Side-chain changes in a minibinder against Halomonas lipid A 3-O-deacylase

The site on lipid A 3-O-deacylase from Halomonas asks a binder to match two kinds of chemistry at once. Its strands present a broad, mostly hydrophobic surface, which gives way to polar and charged residues in and near the adjoining loops. All complexes described here are modelled, and the binding outcomes are predictions drawn from them, not measurements.

Target sequence: MSLESHRAACAALTLLVACGPAMADLQVAVGATSESTVALKVEVDRIVPLASLHPRLELRLATGLLLLSSEEEDGNAAWLLSPALRWTFSGERGAFLEAGIGGALFLETRVDSRELSTAFQFEDRLALGLPWASGELSLALTHYSNAGIKRPNDGLETLTLGYRYPL

Starting binder sequence: MDDDDDDDEEERERRRRRRIVAAVFVLLGMLVARIALKLLDRLRRNSGGGDPETEIIAAVFRLMIAIAIIRYPFFVRQVEEDEEEEEEE

Predicted structure:
């Protein structure tokens, strides 16, 4: 990939994020980590149809914050970039599956007893959702790991229930 | 000097669970990357290029593929090192 292609990709992604809520929807999710830490995720996203590839296929482009709070330890936070593929099982609007791989940048390298070792973590996301009222309800399982770049690589899992508000 | 057998077994089970979880997510990432690769190939055949939206989609597919490729050898090395530590313990 050439330097010009990297610049175009970065500029385009920045433009999507910079356009903000006027061109994006809001997702709020709450849940817990594998350490029973409370997790709150606030994201803006855009669903891009991939109709030329398949009518049921879409791309979710999301960025936002993961906020972690523990009763016994200091909290943590991360900035997320979460691209995912979405498959809708029926019709124009129905239940869907999302699977994605992206990244996270944490403020602290520890969550309770989990040593992350690096601020940067890869993000793996698997979610199931369905339309609910004017938005979407989803259950998401995520995994954060530095993939062994620096040890120890304890990683962290989250399970969250979220709602995507159309703006 | 020796730890309680219950404590050692609990720690081994914790390590095993974390390894299984990590393996599942690496597998899921490789599957997503394989799908993204096929979609990228189809996108190239369906498009003449130059469209900004198409370039964004292609860049995202390339990023997802790169993430899966880059992290796989680190994960394999980590599993090999964990197995060596278990044999020594």
């Amino acid at each position: 990939m050439s330097l010009e292609s990297h610049r175009a990709a970065c500029a385009a992604l920045t433009l999507l994020v910079a356009c903000g809520p006027a061109m994006a929807d809001l997702q709020v999710a709450v849940g817990a980590t594998s350490e029973s830490t409370v997790a709150l995720k606030v994201e803006v996203d855009r669903i891009v149809p991939l109709a030329s590839l398949h009518p049921r296929l879409e791309l979710r482009l999301a960025t936002g914050l993961l906020l972690l709070s523990s009763e016994e330890e200091d909290g943590n936070a991360a900035w997320l970039l979460s691209p995912a593929l979405r498959w809708t099982f029926s019709g124009e609007r129905g239940a869907f599956l999302e699977a994605g791989i992206g990244g996270a940048l944490f403020l602290e390298t520890r969550v309770d007893s989990r040593e992350l070792s690096t601020a940067f973590q890869f993000e793996d996301r698997l979610a199931l959702g369905l339309p609910w009222a004017s938005g979407e309800l989803s259950l998401a399982l995520t995994h954060y790991s530095n993939a062994g770049i620096k040890r120890p690589n304890d990683g962290l899992e989250t399970l969250t229930l979220g709602y995507r508000y159309p703006l | 000097m020796d730890d309680d057998d219950d404590d050692d077994e609990e720690e081994r089970e914790r390590r095993r669970r974390r390894r299984i979880v990590a393996a599942v997510f690496v597998l899921l990432g490789m599957l997503v990357a394989r799908i993204a690769l096929k979609l990228l190939d189809r996108l190239r055949r369906n498009s003449g290029g130059g469209d900004p939206e198409t370039e964004i989609i292609a860049a995202v597919f390339r990023l997802m593929i790169a993430i899966a490729i880059i992290r796989y050898p680190f994960f394999v090395r980590q599993v090999e090192e964990d197995e060596e530590e278990e044999e020594e313990e």

The 89-residue binder meets the site with two helices. Each step mutates the reference, meaning the best design so far, and is compared with it.

Step 1. The takeaway for A68L is that predicted binding deteriorates sharply. Binder Ala68, in helix 2, only grazes target Ile101, and with leucine there the binder cannot be placed reliably. The position may have room for a methyl group and little more. Alanine stays.

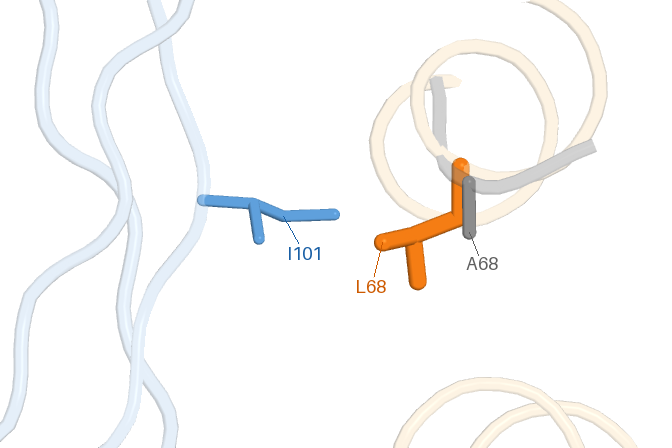
A68L beside target Ile101, with the old side chain gray, the new one orange and the target residue blue. In every panel, a dashed line is a polar contact in that particular model; only those that persist from model to model count as bonds in the text.

Step 2. For L39Y, predicted affinity falls far below the reference. Binder Leu39, in helix 1, sits against target Leu53, Leu57 and Leu85, whereas the variant has no dependable binding mode. A rigid ring with a polar hydroxyl probably fits this aliphatic cluster poorly. Leucine is retained.

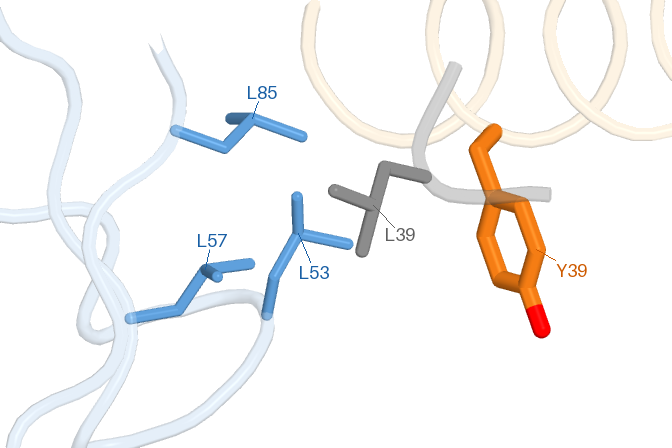
L39Y with target Leu53, Leu57 and Leu85.

Step 3. With R71F in place, the binder is expected to bind much more weakly. Binder Arg71, in helix 2, lies against target Phe122 and Ala147 and forms a salt bridge with Asp124. The variant's placement is uncertain. Phenylalanine offers nonpolar surface but cannot pair with a carboxylate, which suggests that the charge matters. The mutation is dropped.

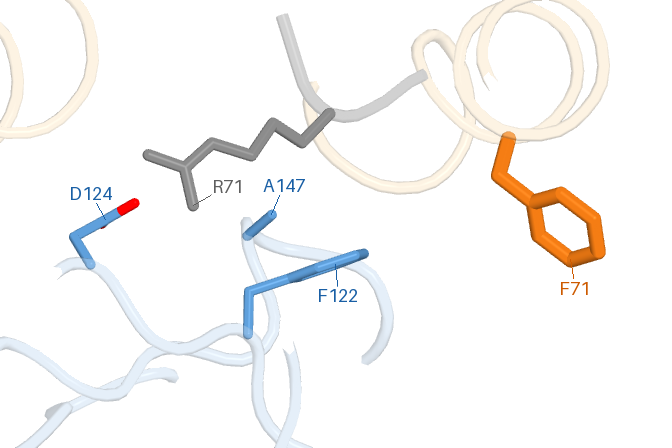
R71F laid onto the reference pose, with target Phe122, Asp124 and Ala147.

Step 4. The takeaway for A22E with F74A is that predicted binding improves. In helix 1, binder Ala22 scarcely reaches target His143, while Glu22 rests against it and hydrogen-bonds to Ser145 and Asn153. In helix 2, binder Phe74 only brushes target Ala147, Gly148 and Ile149, whereas Ala74 settles against Ala147. Binder Leu28 also gains contact with target Leu126. The carboxylate plausibly suits this polar patch, and the smaller residue may let the helix approach the loop, but neither mutation can be credited alone. Both enter the reference.

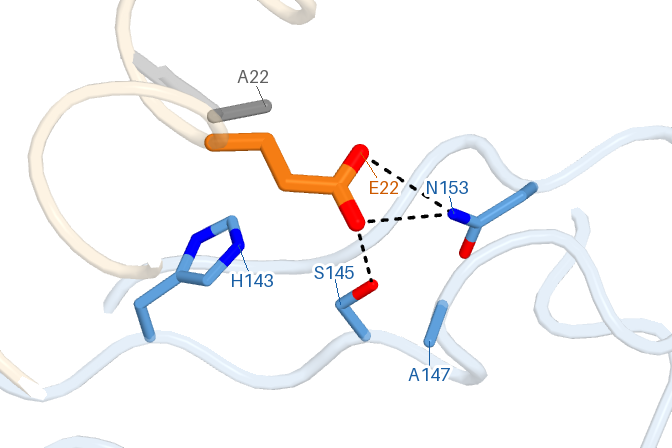
A22E with target His143, Ser145, Ala147 and Asn153.

Step 5. For R71M with Q78Y, computed affinity declines steeply from the reference. Binder Arg71 contacts target Phe122 and pairs with Asp124, while binder Gln78, further along helix 2, hydrogen-bonds to target Asn153 and the Gly148 backbone. No trustworthy pose emerges for the variant. Loss of the positive charge would agree with step 3, although replacing the amide with a bulky ring may also contribute. Neither mutation is kept.

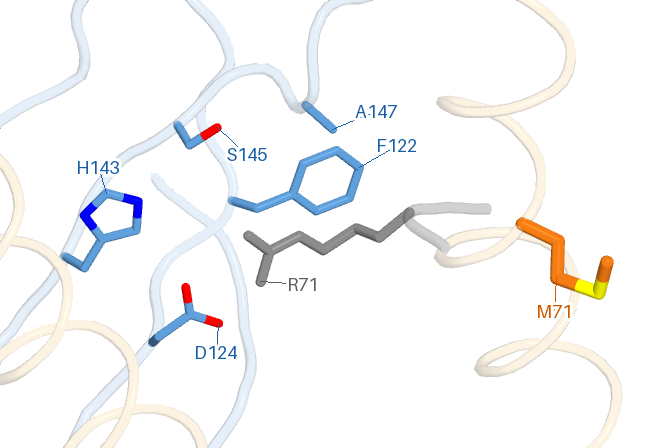
R71M laid onto the reference pose, with target Phe122, Asp124, His143, Ser145 and Ala147.

Step 6. With E22D and I67K in place, the binder is predicted to bind far worse. Its pose is too uncertain to assign new contacts. Aspartate may be too short for the hydrogen bonds that binder Glu22 makes to target Ser145 and Asn153. Lysine brings a charge to where binder Ile67, in helix 2, covers the nonpolar target residues Ile101, Gly102 and Phe122. Either could explain the loss, and both are discarded.

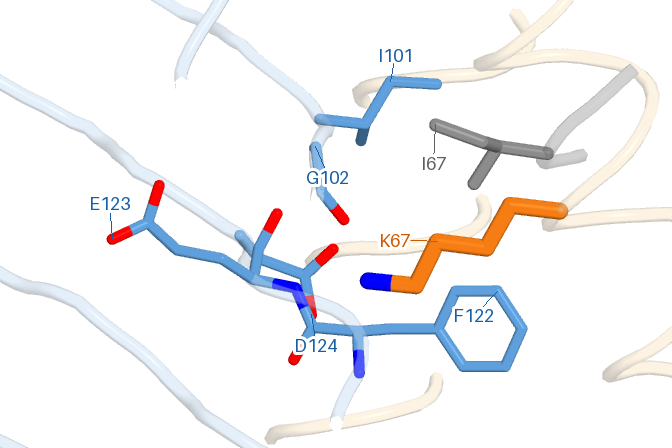
I67K laid onto the reference pose, with target Ile101, Gly102, Phe122, Glu123 and Asp124.

Step 7. The result for F75Y is that modelled binding deteriorates greatly. Either ring at this helix 2 position makes only glancing contact with target Ala147, yet the pose shifts. Binder Arg18 loses its salt bridge to target Glu35, binder Glu22 its hydrogen bond to target Asn153, and binder Leu28 its contact with target Leu126. These losses may account for the decline, but the local contacts do not explain why a hydroxyl moves the binder. Phenylalanine stays.

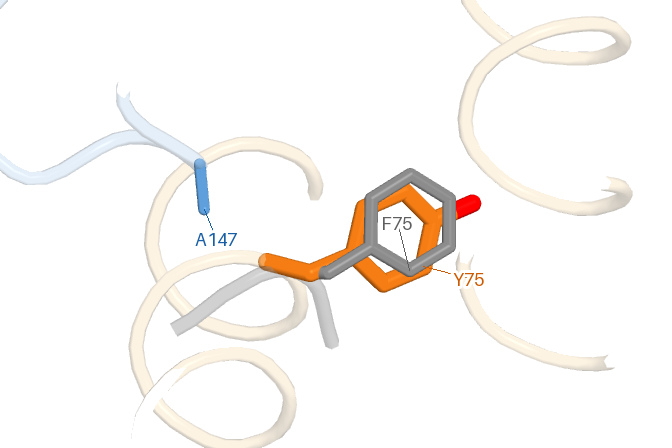
F75Y beside target Ala147.

Step 8. For E81T, predicted affinity shows no real departure from the reference. Binder Glu81, in helix 2, forms a salt bridge with target Arg151, whereas Thr81 simply leans on that residue. A hydrogen bond also appears between the backbones of binder Phe75 and target Ala147. The salt bridge may be dispensable, or the new contacts may offset its loss. The reference keeps glutamate.

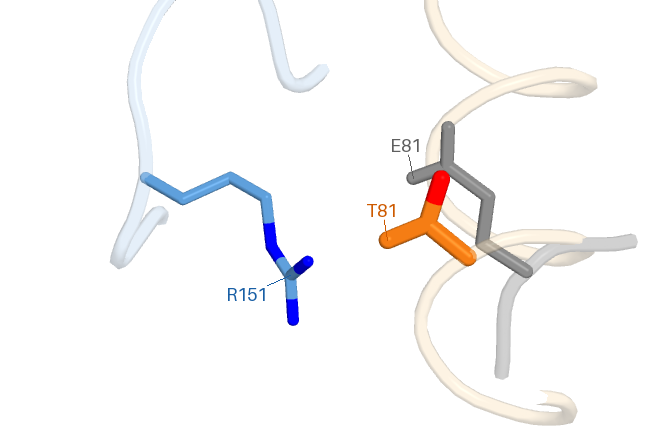
E81T beside target Arg151.

Step 9. With I67L in place, the binder is expected to bind better. Binder Leu67 covers target Ile101, Gly102 and Phe122, just as isoleucine does. Elsewhere, binder Arg19 gains a hydrogen bond to the target Asn153 backbone and binder Val60 reaches target Pro83, although binder Arg15 comes near the like-charged target Arg151. Moving the side-chain branch outward may seat the helix better while keeping it nonpolar, unlike the lysine of step 6. I67L joins the reference.

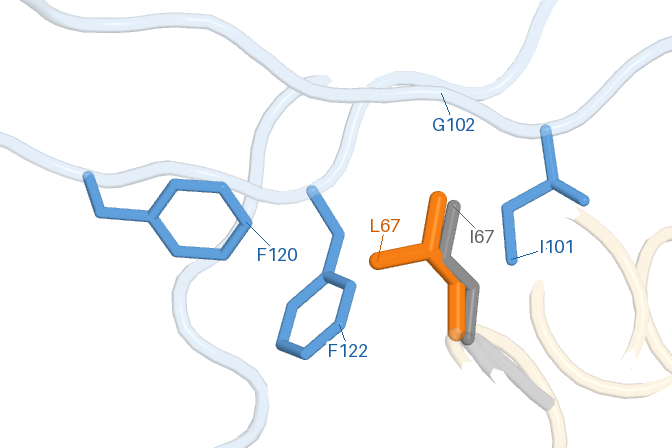
I67L with target Ile101, Gly102, Phe120 and Phe122.

Step 10. The takeaway for R71Q with E83L is that predicted binding worsens severely. Binder Glu83, in helix 2, has no consistent target partner, while binder Arg71 engages target Phe122, Ala147 and Asp124. The variant cannot be positioned with confidence. Glutamine is polar but neutral, so the missing salt bridge is again the likely cause, though E83L cannot be excluded. Neither is carried forward.

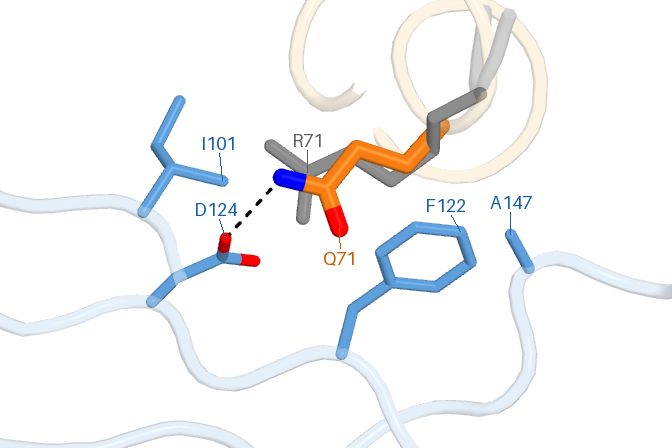
R71Q with target Ile101, Phe122, Asp124 and Ala147.

Step 11. For I56A with L63F, computed affinity stays about level with the reference. Both positions lie in helix 2, and binder residue 56 makes no lasting target contact in either form. Binder Leu63 skims target Leu81, whereas Phe63 presses against Leu81 and Pro83. However, binder Ile57 loses target Leu59 and binder Val60 loses target Pro83, so the gains and losses may cancel. The reference is unchanged.

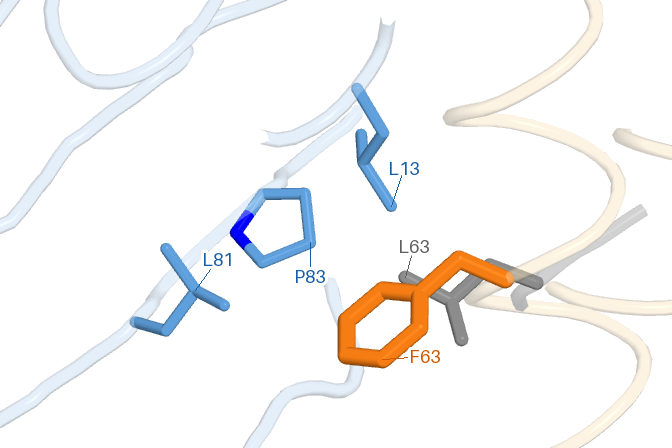
L63F with target Leu13, Leu81 and Pro83.

Step 12. With L63F alone, the binder is predicted to bind about equally well. The ring reaches target Cys10, Leu81 and Pro83, and binder Met64 gains target Ala84. The contacts that binder Arg15, Arg19 and Val60 acquire in step 9 disappear. The larger side chain seems to redistribute contact without net benefit, and comparison with step 11 suggests that I56A matters little. Leu63 remains.

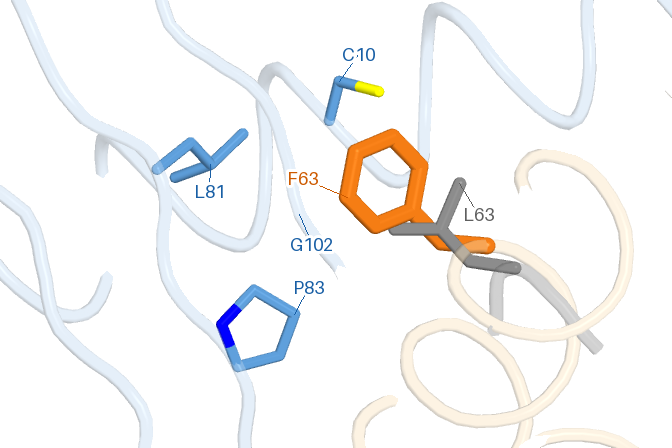
L63F with target Cys10, Leu81, Pro83 and Gly102.

Step 13. The result for L28I with E53D is that modelled binding holds steady. Binder residue 28, in helix 1, meets target Leu126 as either isomer. In helix 2, binder Glu53 has only marginal contact with target Val48, and Asp53 has no stable partner. Binder Phe25 and Met64 gain target Leu126 and Ala84, respectively, while binder Arg19 and Val60 lose target Asn153 and Pro83. Both conservative mutations appear tolerated, but neither is adopted.

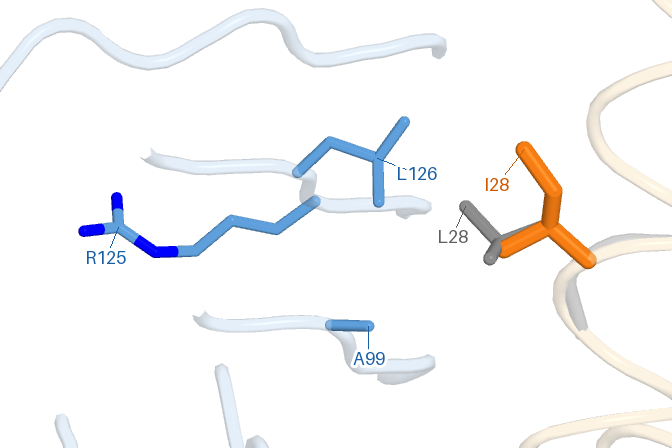
L28I with target Ala99, Arg125 and Leu126.

Step 14. For F25L with E81Q, predicted affinity drops far below the reference. Binder Phe25, in helix 1, spans target Asp124, Leu141 and His143, and binder Glu81 pairs with target Arg151. The variant has no reliable pose. Because position 81 tolerates losing its charge in step 8, removal of the broad aromatic face is the likelier cause, although F25L is not tested alone. Both are set aside.

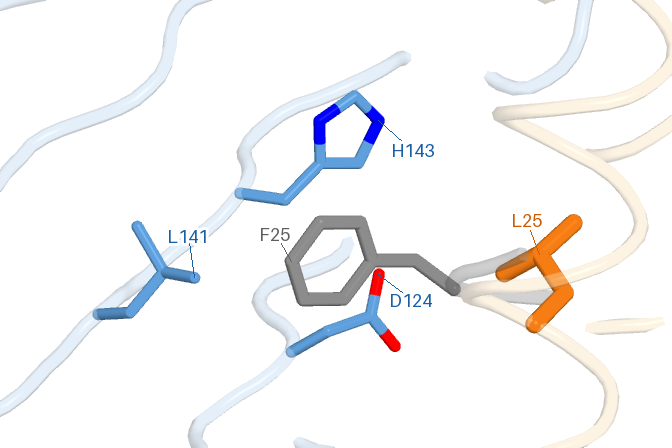
F25L laid onto the reference pose, with target Asp124, Leu141 and His143.

Step 15. With R42E in place, the binder is expected to bind much less well. Binder Arg42, in helix 1, hydrogen-bonds to the backbone of target Leu53. Glu42 still touches that residue, but a carboxylate cannot donate a hydrogen bond to a backbone carbonyl. Although binder Phe61 gains target Leu85, binder Arg19 and Glu22 lose their hydrogen bonds to target Asn153, and binder Met64 loses target Ile101. Arg42 may therefore help hold the whole interface in register. It is retained.

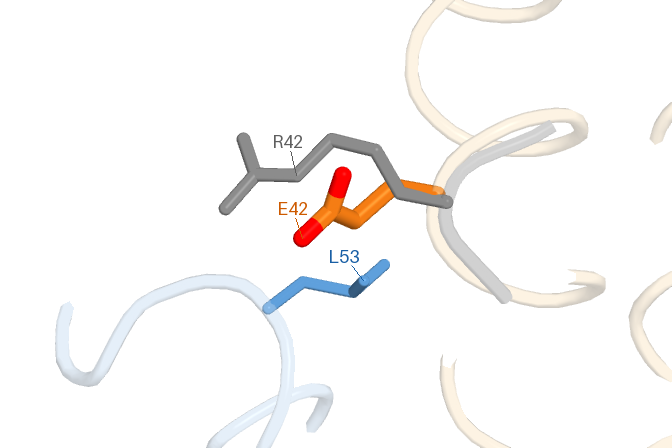
R42E beside target Leu53.

The best design overall is that of step 9, carrying A22E, I67L and F74A. It is predicted to bind far better than the starting design, and its interface is modelled with confidence.

Final binder sequence: MDDDDDDDEEERERRRRRRIVEAVFVLLGMLVARIALKLLDRLRRNSGGGDPETEIIAAVFRLMIALAIIRYPAFVRQVEEDEEEEEEE

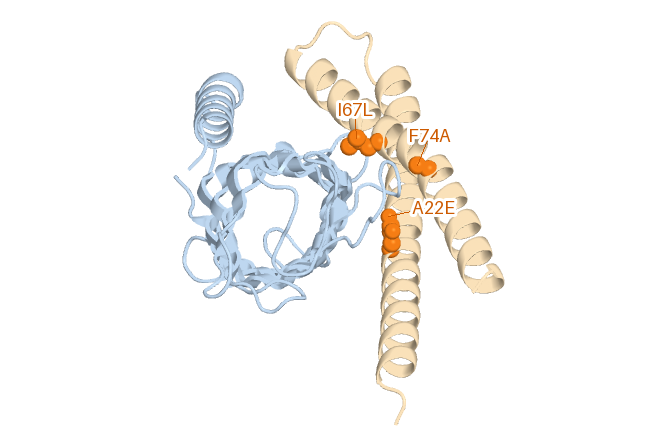
The final complex, with the target pale blue, the binder pale orange and the side chains that differ from the start as orange spheres.

Over the hydrophobic part of the site, the predictions favor nonpolar side chains of closely matched shape. These include binder Leu39 in the target's leucine cluster, binder Leu67 over target Ile101, Gly102 and Phe122, and a small residue at binder position 68. Binder Val32, Ile35, Ile57, Val60, Phe61 and Met64 complete this face but are not varied. Tyrosine at position 39, leucine at 68 and probably a charge at 67 are best avoided, while extra bulk at 63 brings no predicted gain.

At the polar positions, the predictions favor binder Arg71 paired with target Asp124, and binder Arg42 bonded to the target Leu53 backbone. On the weaker evidence of paired mutations, they also favor binder Glu22 reaching target Ser145 and Asn153, together with an aromatic ring at binder position 25, alanine at 74 and glutamine at 78. The salt bridge from binder Glu81 appears replaceable. The changes to avoid in the binder are neutralizing position 71, reversing the charge at 42 and adding a hydroxyl to Phe75.